Minibinder variants against a Leuconostoc bacteriocin immunity protein

Target, the bacteriocin immunity protein from Leuconostoc: MQKDEKVETMLDQMSVAFSDEDVKNQPELREMIFNYAQELTKTQNTGLVATKMVKSLVQYYWITKTQLPEAAIELHHQIKRDATVYDGIAMSAMLLPVWF

Starting binder: SELLKRVINRIFDSADEFVQENYEPSGYSEEEFERMLERAAHETMKEAREKVARAEASGEYDEDEIVDEMVRRLEKALEEVEKELN

Structure prediction before any mutation:
Amino acid sequence: MQKDEKVETMLDQMSVAFSDEDVKNQPELREMIFNYAQELTKTQNTGLVATKMVKSLVQYYWITKTQLPEAAIELHHQIKRDATVYDGIAMSAMLLPVWF
Amino acid sequence: SELLKRVINRIFDSADEFVQENYEPSGYSEEEFERMLERAAHETMKEAREKVARAEASGEYDEDEIVDEMVRRLEKALEEVEKELN
């Protein structure tokens, strides 16, 4: 997949999560997704944005004690492929209780 | 809490270093390796959240000591994971 196609794909994935009804009920999570979509548009760097966003999702879960909506968990699965494999494994291990 | 964010970041960095060193030699899939780390990471995070909450409630704490203690607990738990990889 070409770099421009990776960016468009990730923006589409973020847009799906942003529009989700359960995500709409968590304004801080929705704002996080919006801000990272803006950063991705500006920087065009899928790897960096993916890394930052999955880290922010981990922080959000543990700090707020709020269960992540399924749409946000799915977004994590979709974007972790653009982070390094190592970051994806570590962050997923920190999120596993949320998944099930 | 800024302290909890700092602890989370340090725990992540330590787990990420462990994955960088151990994932490919292990021969496990991504999902299998995640499951092997799961307990160590999750239990350490539960302890961290409790420790930070108590420290902040007391108003008397040393951030560096808290961060270092939680990283040491994770590293100790990761030693057990490393034994399982062999």

All structures and effects on binding here are computed predictions that have not been tested by experiment.

1. A41V+R49D changes the binder's helix 2, where A41 touches target M94 and R49 lies against target W62 and K65. The pair is predicted to be harmless but no help, so the starting design remains the incumbent. V41 adds target A93, and D49 forms a salt bridge with K65 but leaves W62, so gains and losses may cancel.

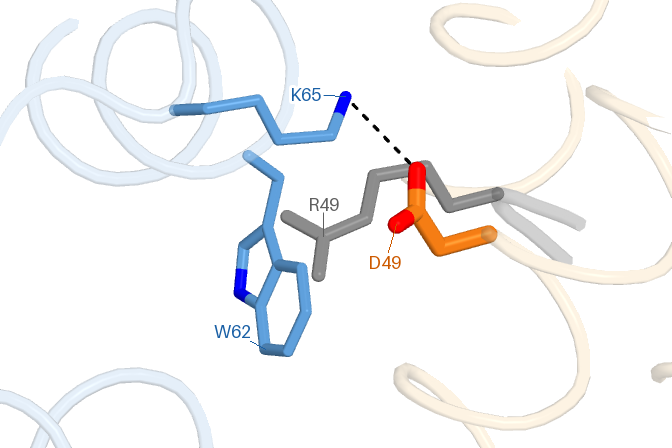
R49D beside target W62 and K65, with the old side chain gray, the new one orange and target residues blue. These views use one predicted model apiece and draw its polar contacts as dashes; the description keeps to bonds found in a majority of the models.

2. In D16T+E38A, helix 1 residue D16 hydrogen-bonds to the backbone of target D87, bringing two acids close, while E38 in helix 2 touches target L96. Predicted affinity increases, and both changes are kept. T16 still hydrogen-bonds to D87 and packs against it and target Y86; A38 touches target A93 and L96. Relief of charge repulsion is a plausible reason, though neither change is tested alone.

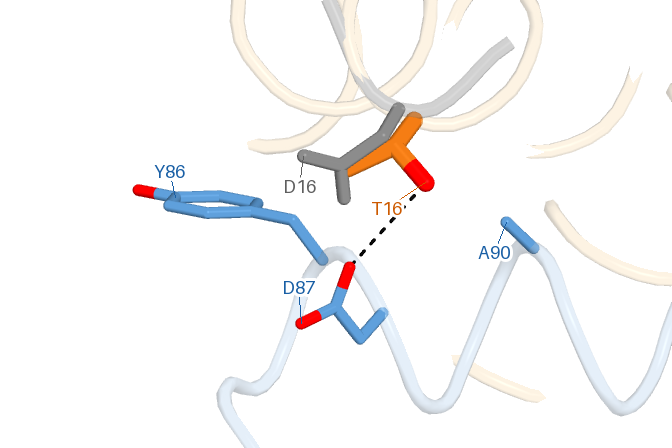
D16T with target Y86, D87 and A90.

3. L4R+R49M replaces an early helix 1 leucine resting on target I63 and the arginine beside target W62 and K65. The modelled interaction gets much weaker, and the incumbent stays. The variant has no reliable bound position, so contacts cannot show which change is responsible.

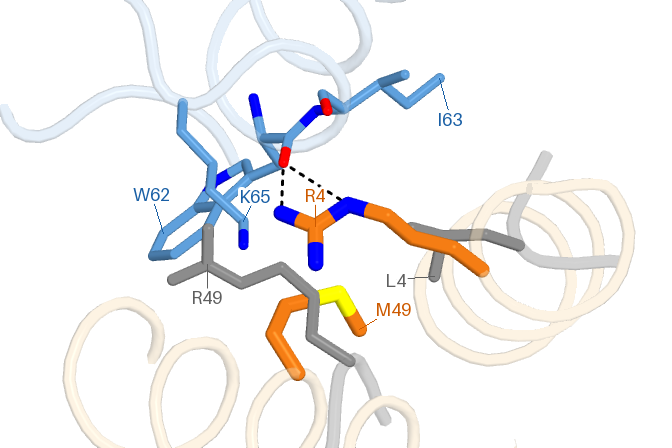
L4R+R49M near target W62, I63 and K65.

4. R39K alters a helix 2 residue that only grazes target F100. Predicted binding is essentially unchanged, and R39 is retained. The lysine makes no lasting target contact, which suggests a peripheral position.

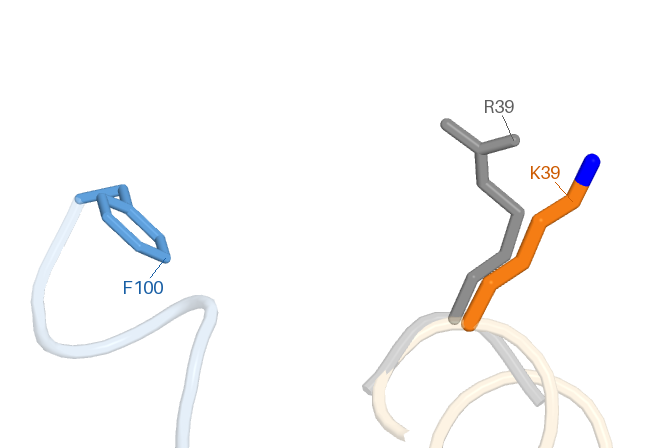
R39K alongside target F100.

5. K46E reverses the charge of a helix 2 residue lying against target W62. This is predicted to boost binding and joins the incumbent. E46 keeps the W62 contact and forms a salt bridge with target K65. Removing a positive charge from the neighborhood of that lysine probably helps.

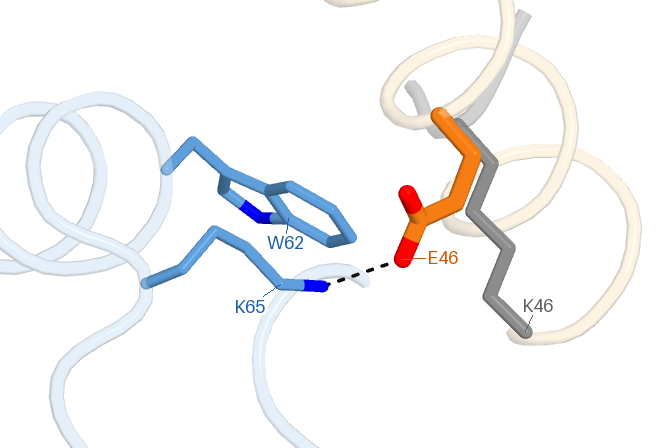
K46E with target W62 and K65.

6. E30L puts leucine in helix 2 where glutamate touches target V85 and I89. It is predicted to be harmful and is dropped. L30 keeps only I89, while binder I11 and F33 gain contacts with target M94 and I89, respectively. These shifts do not clearly explain the decline.

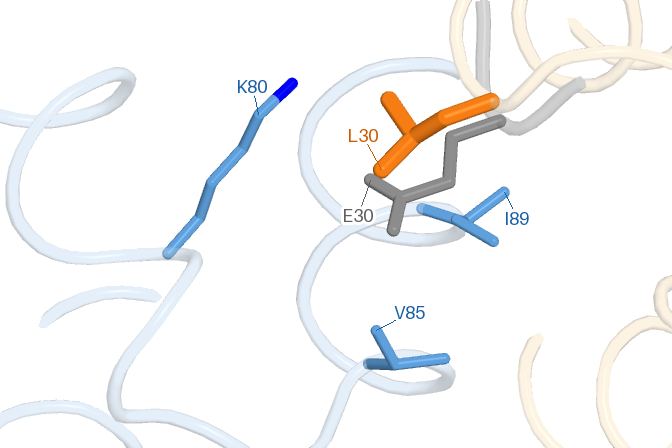
E30L near target K80, V85 and I89.

7. L4F enlarges the side chain sitting on target I63. Predicted affinity decreases, so leucine stays. F4 reaches target W62 as well, but binder I8 loses its own contact with W62, and binder R49 ends up near the like charge of target K65. The ring may be displacing its neighbors.

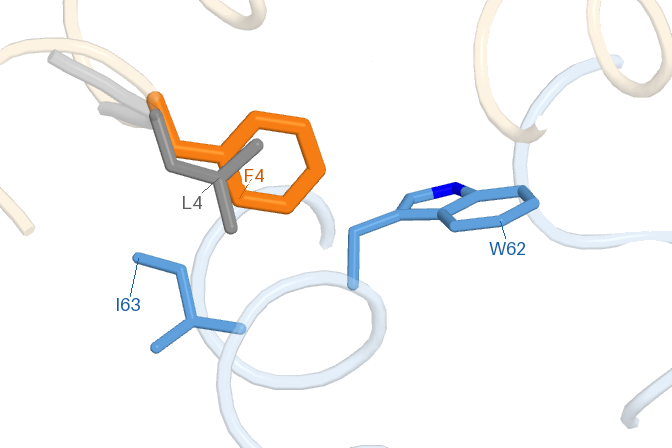
L4F beside target W62 and I63.

8. E30P revisits the glutamate on target V85 and I89. The modelled interaction holds about level, leaving the incumbent in place. Like leucine, proline touches only I89, so losing V85 is unlikely to explain trial 6. Proline may be tolerated because this position lies near the start of helix 2.

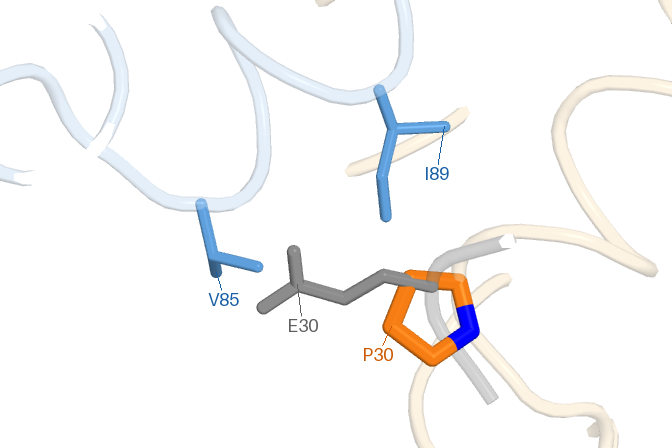
E30P with target V85 and I89.

9. K5Q+H42F changes both helices. K5 touches target I63, while H42 sits among target W62, M94 and P97 and hydrogen-bonds to the M94 backbone. The pair is predicted to diminish binding sharply and is discarded. No dependable bound arrangement emerges. Phenylalanine cannot make histidine's hydrogen bond, which may matter, but its effect cannot be separated from that of K5Q.

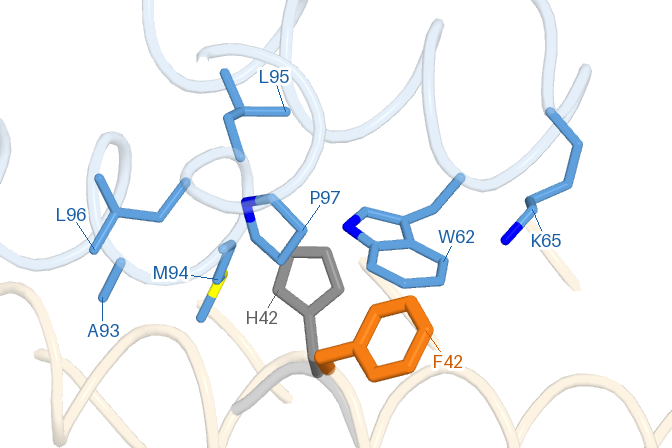
H42F, overlaid on the incumbent's pose, with target W62, K65 and A93 through P97.

10. F12M replaces a helix 1 ring surrounded by target V54, K55, V58, D87, A90, M91 and M94. The modelled interaction gets much stronger, making this the incumbent. M12 keeps K55, V58, M91 and M94; binder V19 gains target A90, and binder D13 loses a salt bridge to K55. Flexible methionine probably fits this largely hydrophobic site more comfortably than a rigid ring, even though it touches less of it.

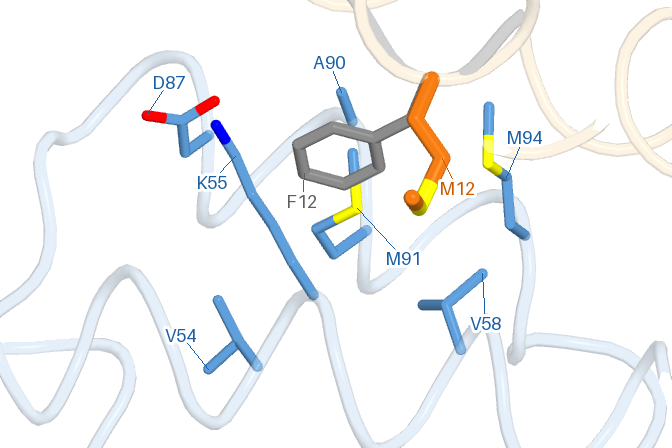
F12M among target V54, K55, V58, D87, A90, M91 and M94.

11. N9V+M45V alters N9 in helix 1, which hydrogen-bonds to target Q59, and M45 in helix 2, which spans target W62 and M94. Predicted affinity decreases, and neither change is kept. V9 hardly reaches Q59 and V45 loses M94, while binder L4 and I8 lose target I63 and Q59, respectively. The missing hydrogen bond, shorter reach and valine's modest helix propensity could all contribute.

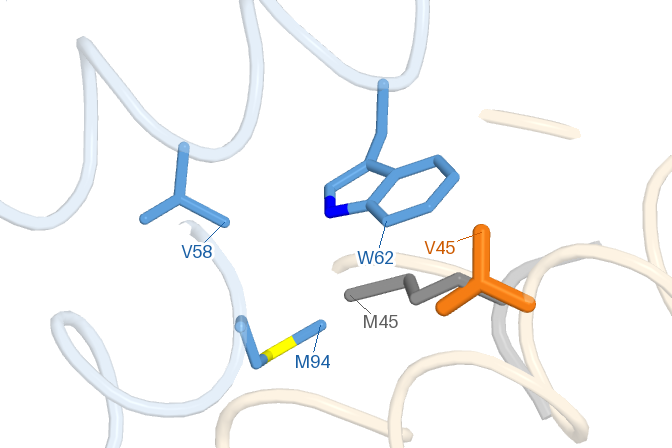
M45V near target V58, W62 and M94.

12. I8F introduces a ring where helix 1 meets target Q59, W62 and I63. It is predicted to be very harmful, so I8 remains. F8 gains target K55 and V58 but leaves I63. Binder E46 also loses its salt bridge to target K65, and binder R49 its hydrogen bond to the I63 backbone, suggesting that the bulk disturbs how helix 2 sits.

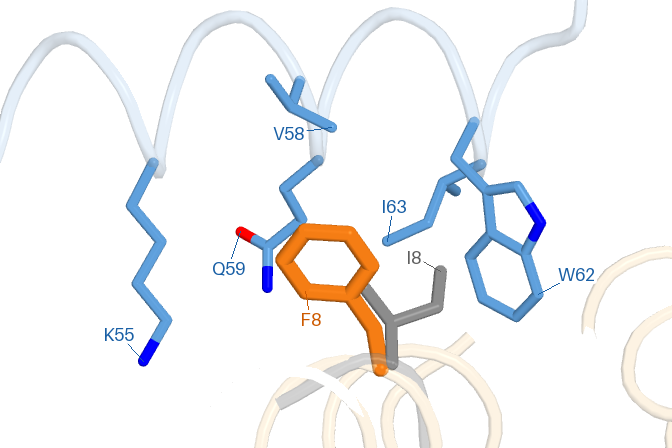
I8F with target K55, V58, Q59, W62 and I63.

13. Y23Q+E24M changes the end of helix 1, where Y23 rests on target I89 and E24 both touches and hydrogen-bonds to target Y86. The modelled interaction gets weaker, and the incumbent stands. Q23 only brushes Y86, and M24 scarcely meets I89. Lost aromatic packing, the lost hydrogen bond or both are the likely cause.

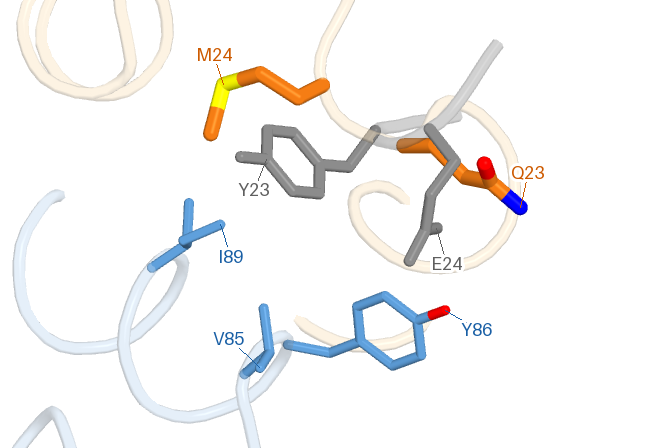
Y23Q+E24M beside target V85, Y86 and I89.

14. Q20E adds a negative charge to a helix 1 side chain lying on target Y86. The change is predicted to be harmless, without a gain that would carry it forward. E20 still touches Y86, presumably because its shape is so similar to glutamine's.

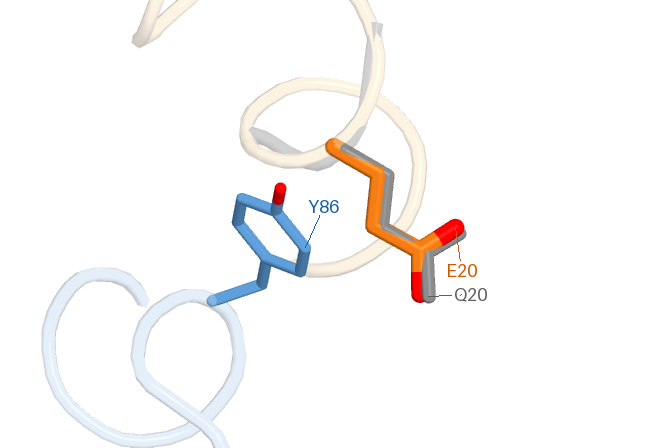
Q20E next to target Y86.

15. L4P substitutes proline for the leucine against target I63. Predicted affinity decreases steeply, and the change is dropped. The binder cannot be placed on the target with any certainty. Proline may distort helix 1 while also removing leucine's close fit.

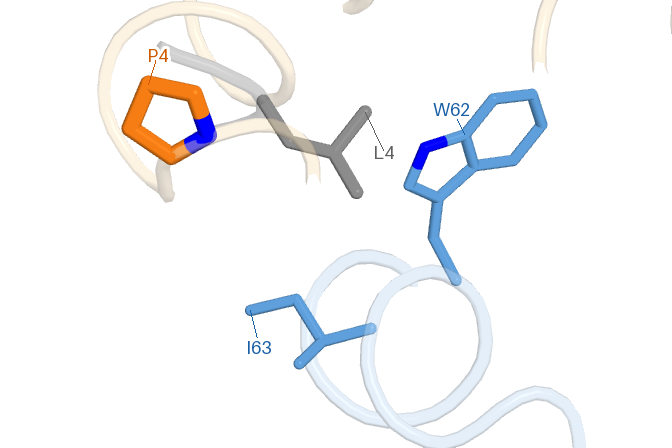
L4P near target W62 and I63.

16. K5L+Q20K changes the residues touching target I63 and Y86, respectively. Together they are predicted to be helpful, and both enter the incumbent. L5 now lies against target Q59, while K20 stays on Y86. Leucine packing or a favorable charge near target D87 might be responsible, but neither change is isolated.

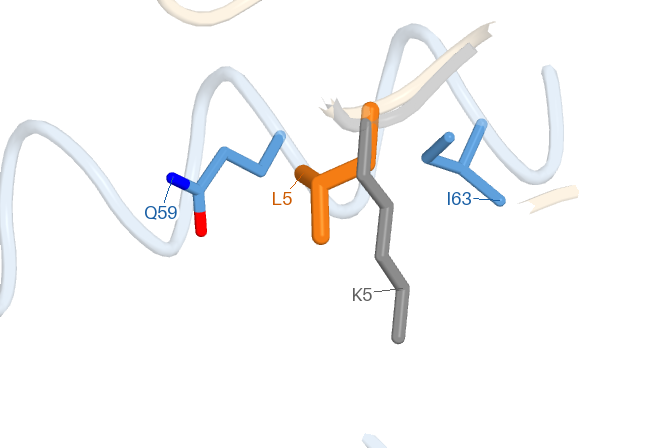
K5L with target Q59 and I63.

17. In V19M+R49F, helix 1 residue V19 touches target Y86, I89 and A90. R49 lies against target W62 and K65, despite the latter's like charge, and hydrogen-bonds to the target backbone at W62 and I63. The pair is predicted to diminish binding greatly and is rejected. Both new residues keep the packing partners, but F49 cannot make those hydrogen bonds, and binder A41 and M45 lose target M94. Either added bulk at 19 or the lost bonds could shift helix 2.

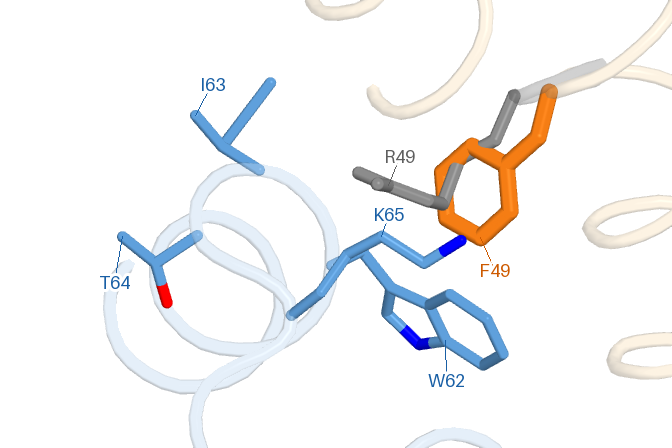
R49F beside target W62, I63, T64 and K65.

18. E46N neutralizes the residue that touches target W62 and pairs with target K65. Predicted affinity barely moves, so E46 stays. N46 keeps W62 and gives up the salt bridge, while binder R49 is no longer close to the charge of K65. These effects may offset each other, or the gain in trial 5 may come mainly from removing lysine.

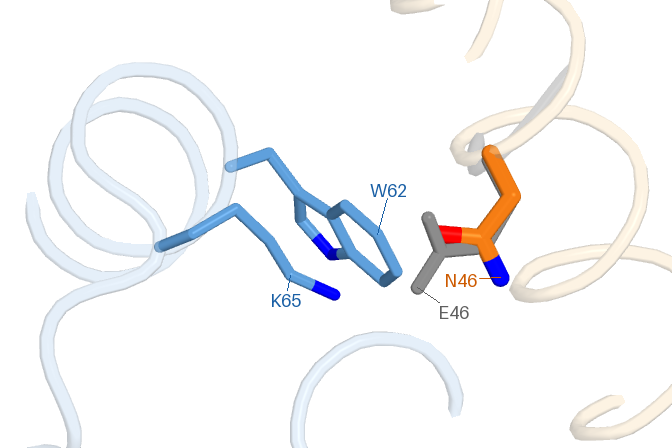
E46N with target W62 and K65.

The best design overall is the incumbent from trial 16, K5L+F12M+D16T+Q20K+E38A+K46E. It has a confidently modelled interface and is predicted to bind far better than the start.

Final binder: SELLLRVINRIMDSATEFVKENYEPSGYSEEEFERMLARAAHETMEEAREKVARAEASGEYDEDEIVDEMVRRLEKALEEVEKELN

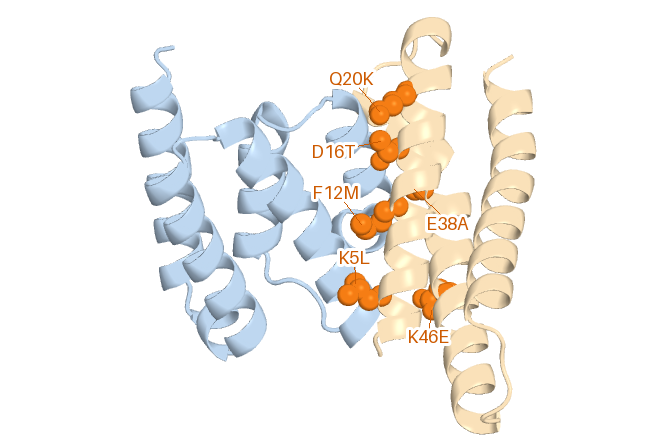
The final complex, with the target pale blue, the binder pale orange and side chains that differ from the start as orange spheres.

The predictions favor a binder with well-fitted aliphatic side chains along helix 1. That means L4 and I8 against target I63 and its neighbors, and especially flexible M12 against target V58, M91 and M94. Phenylalanine does worse at all three positions. Around target Y86, D87 and I89, the favored design has uncharged, hydrogen-bonding T16, compact V19, aromatic Y23 and polar E24. Elsewhere it keeps N9 bonded to target Q59, H42 and M45 on target W62, and R49 bonded to the target backbone. The evidence for those two groups comes from paired changes, and aspartate at 49 is tolerated alongside A41V.

Near target K65, binder position 46 is predicted to prefer an acidic or neutral polar residue to lysine, whereas position 20 accepts either charge. The changes to avoid are proline at 4, leucine at 30, aromatic bulk at 4, 8 or 12, and combinations that replace the hydrogen-bonding residues at 9, 24, 42 or 49 with purely hydrophobic ones.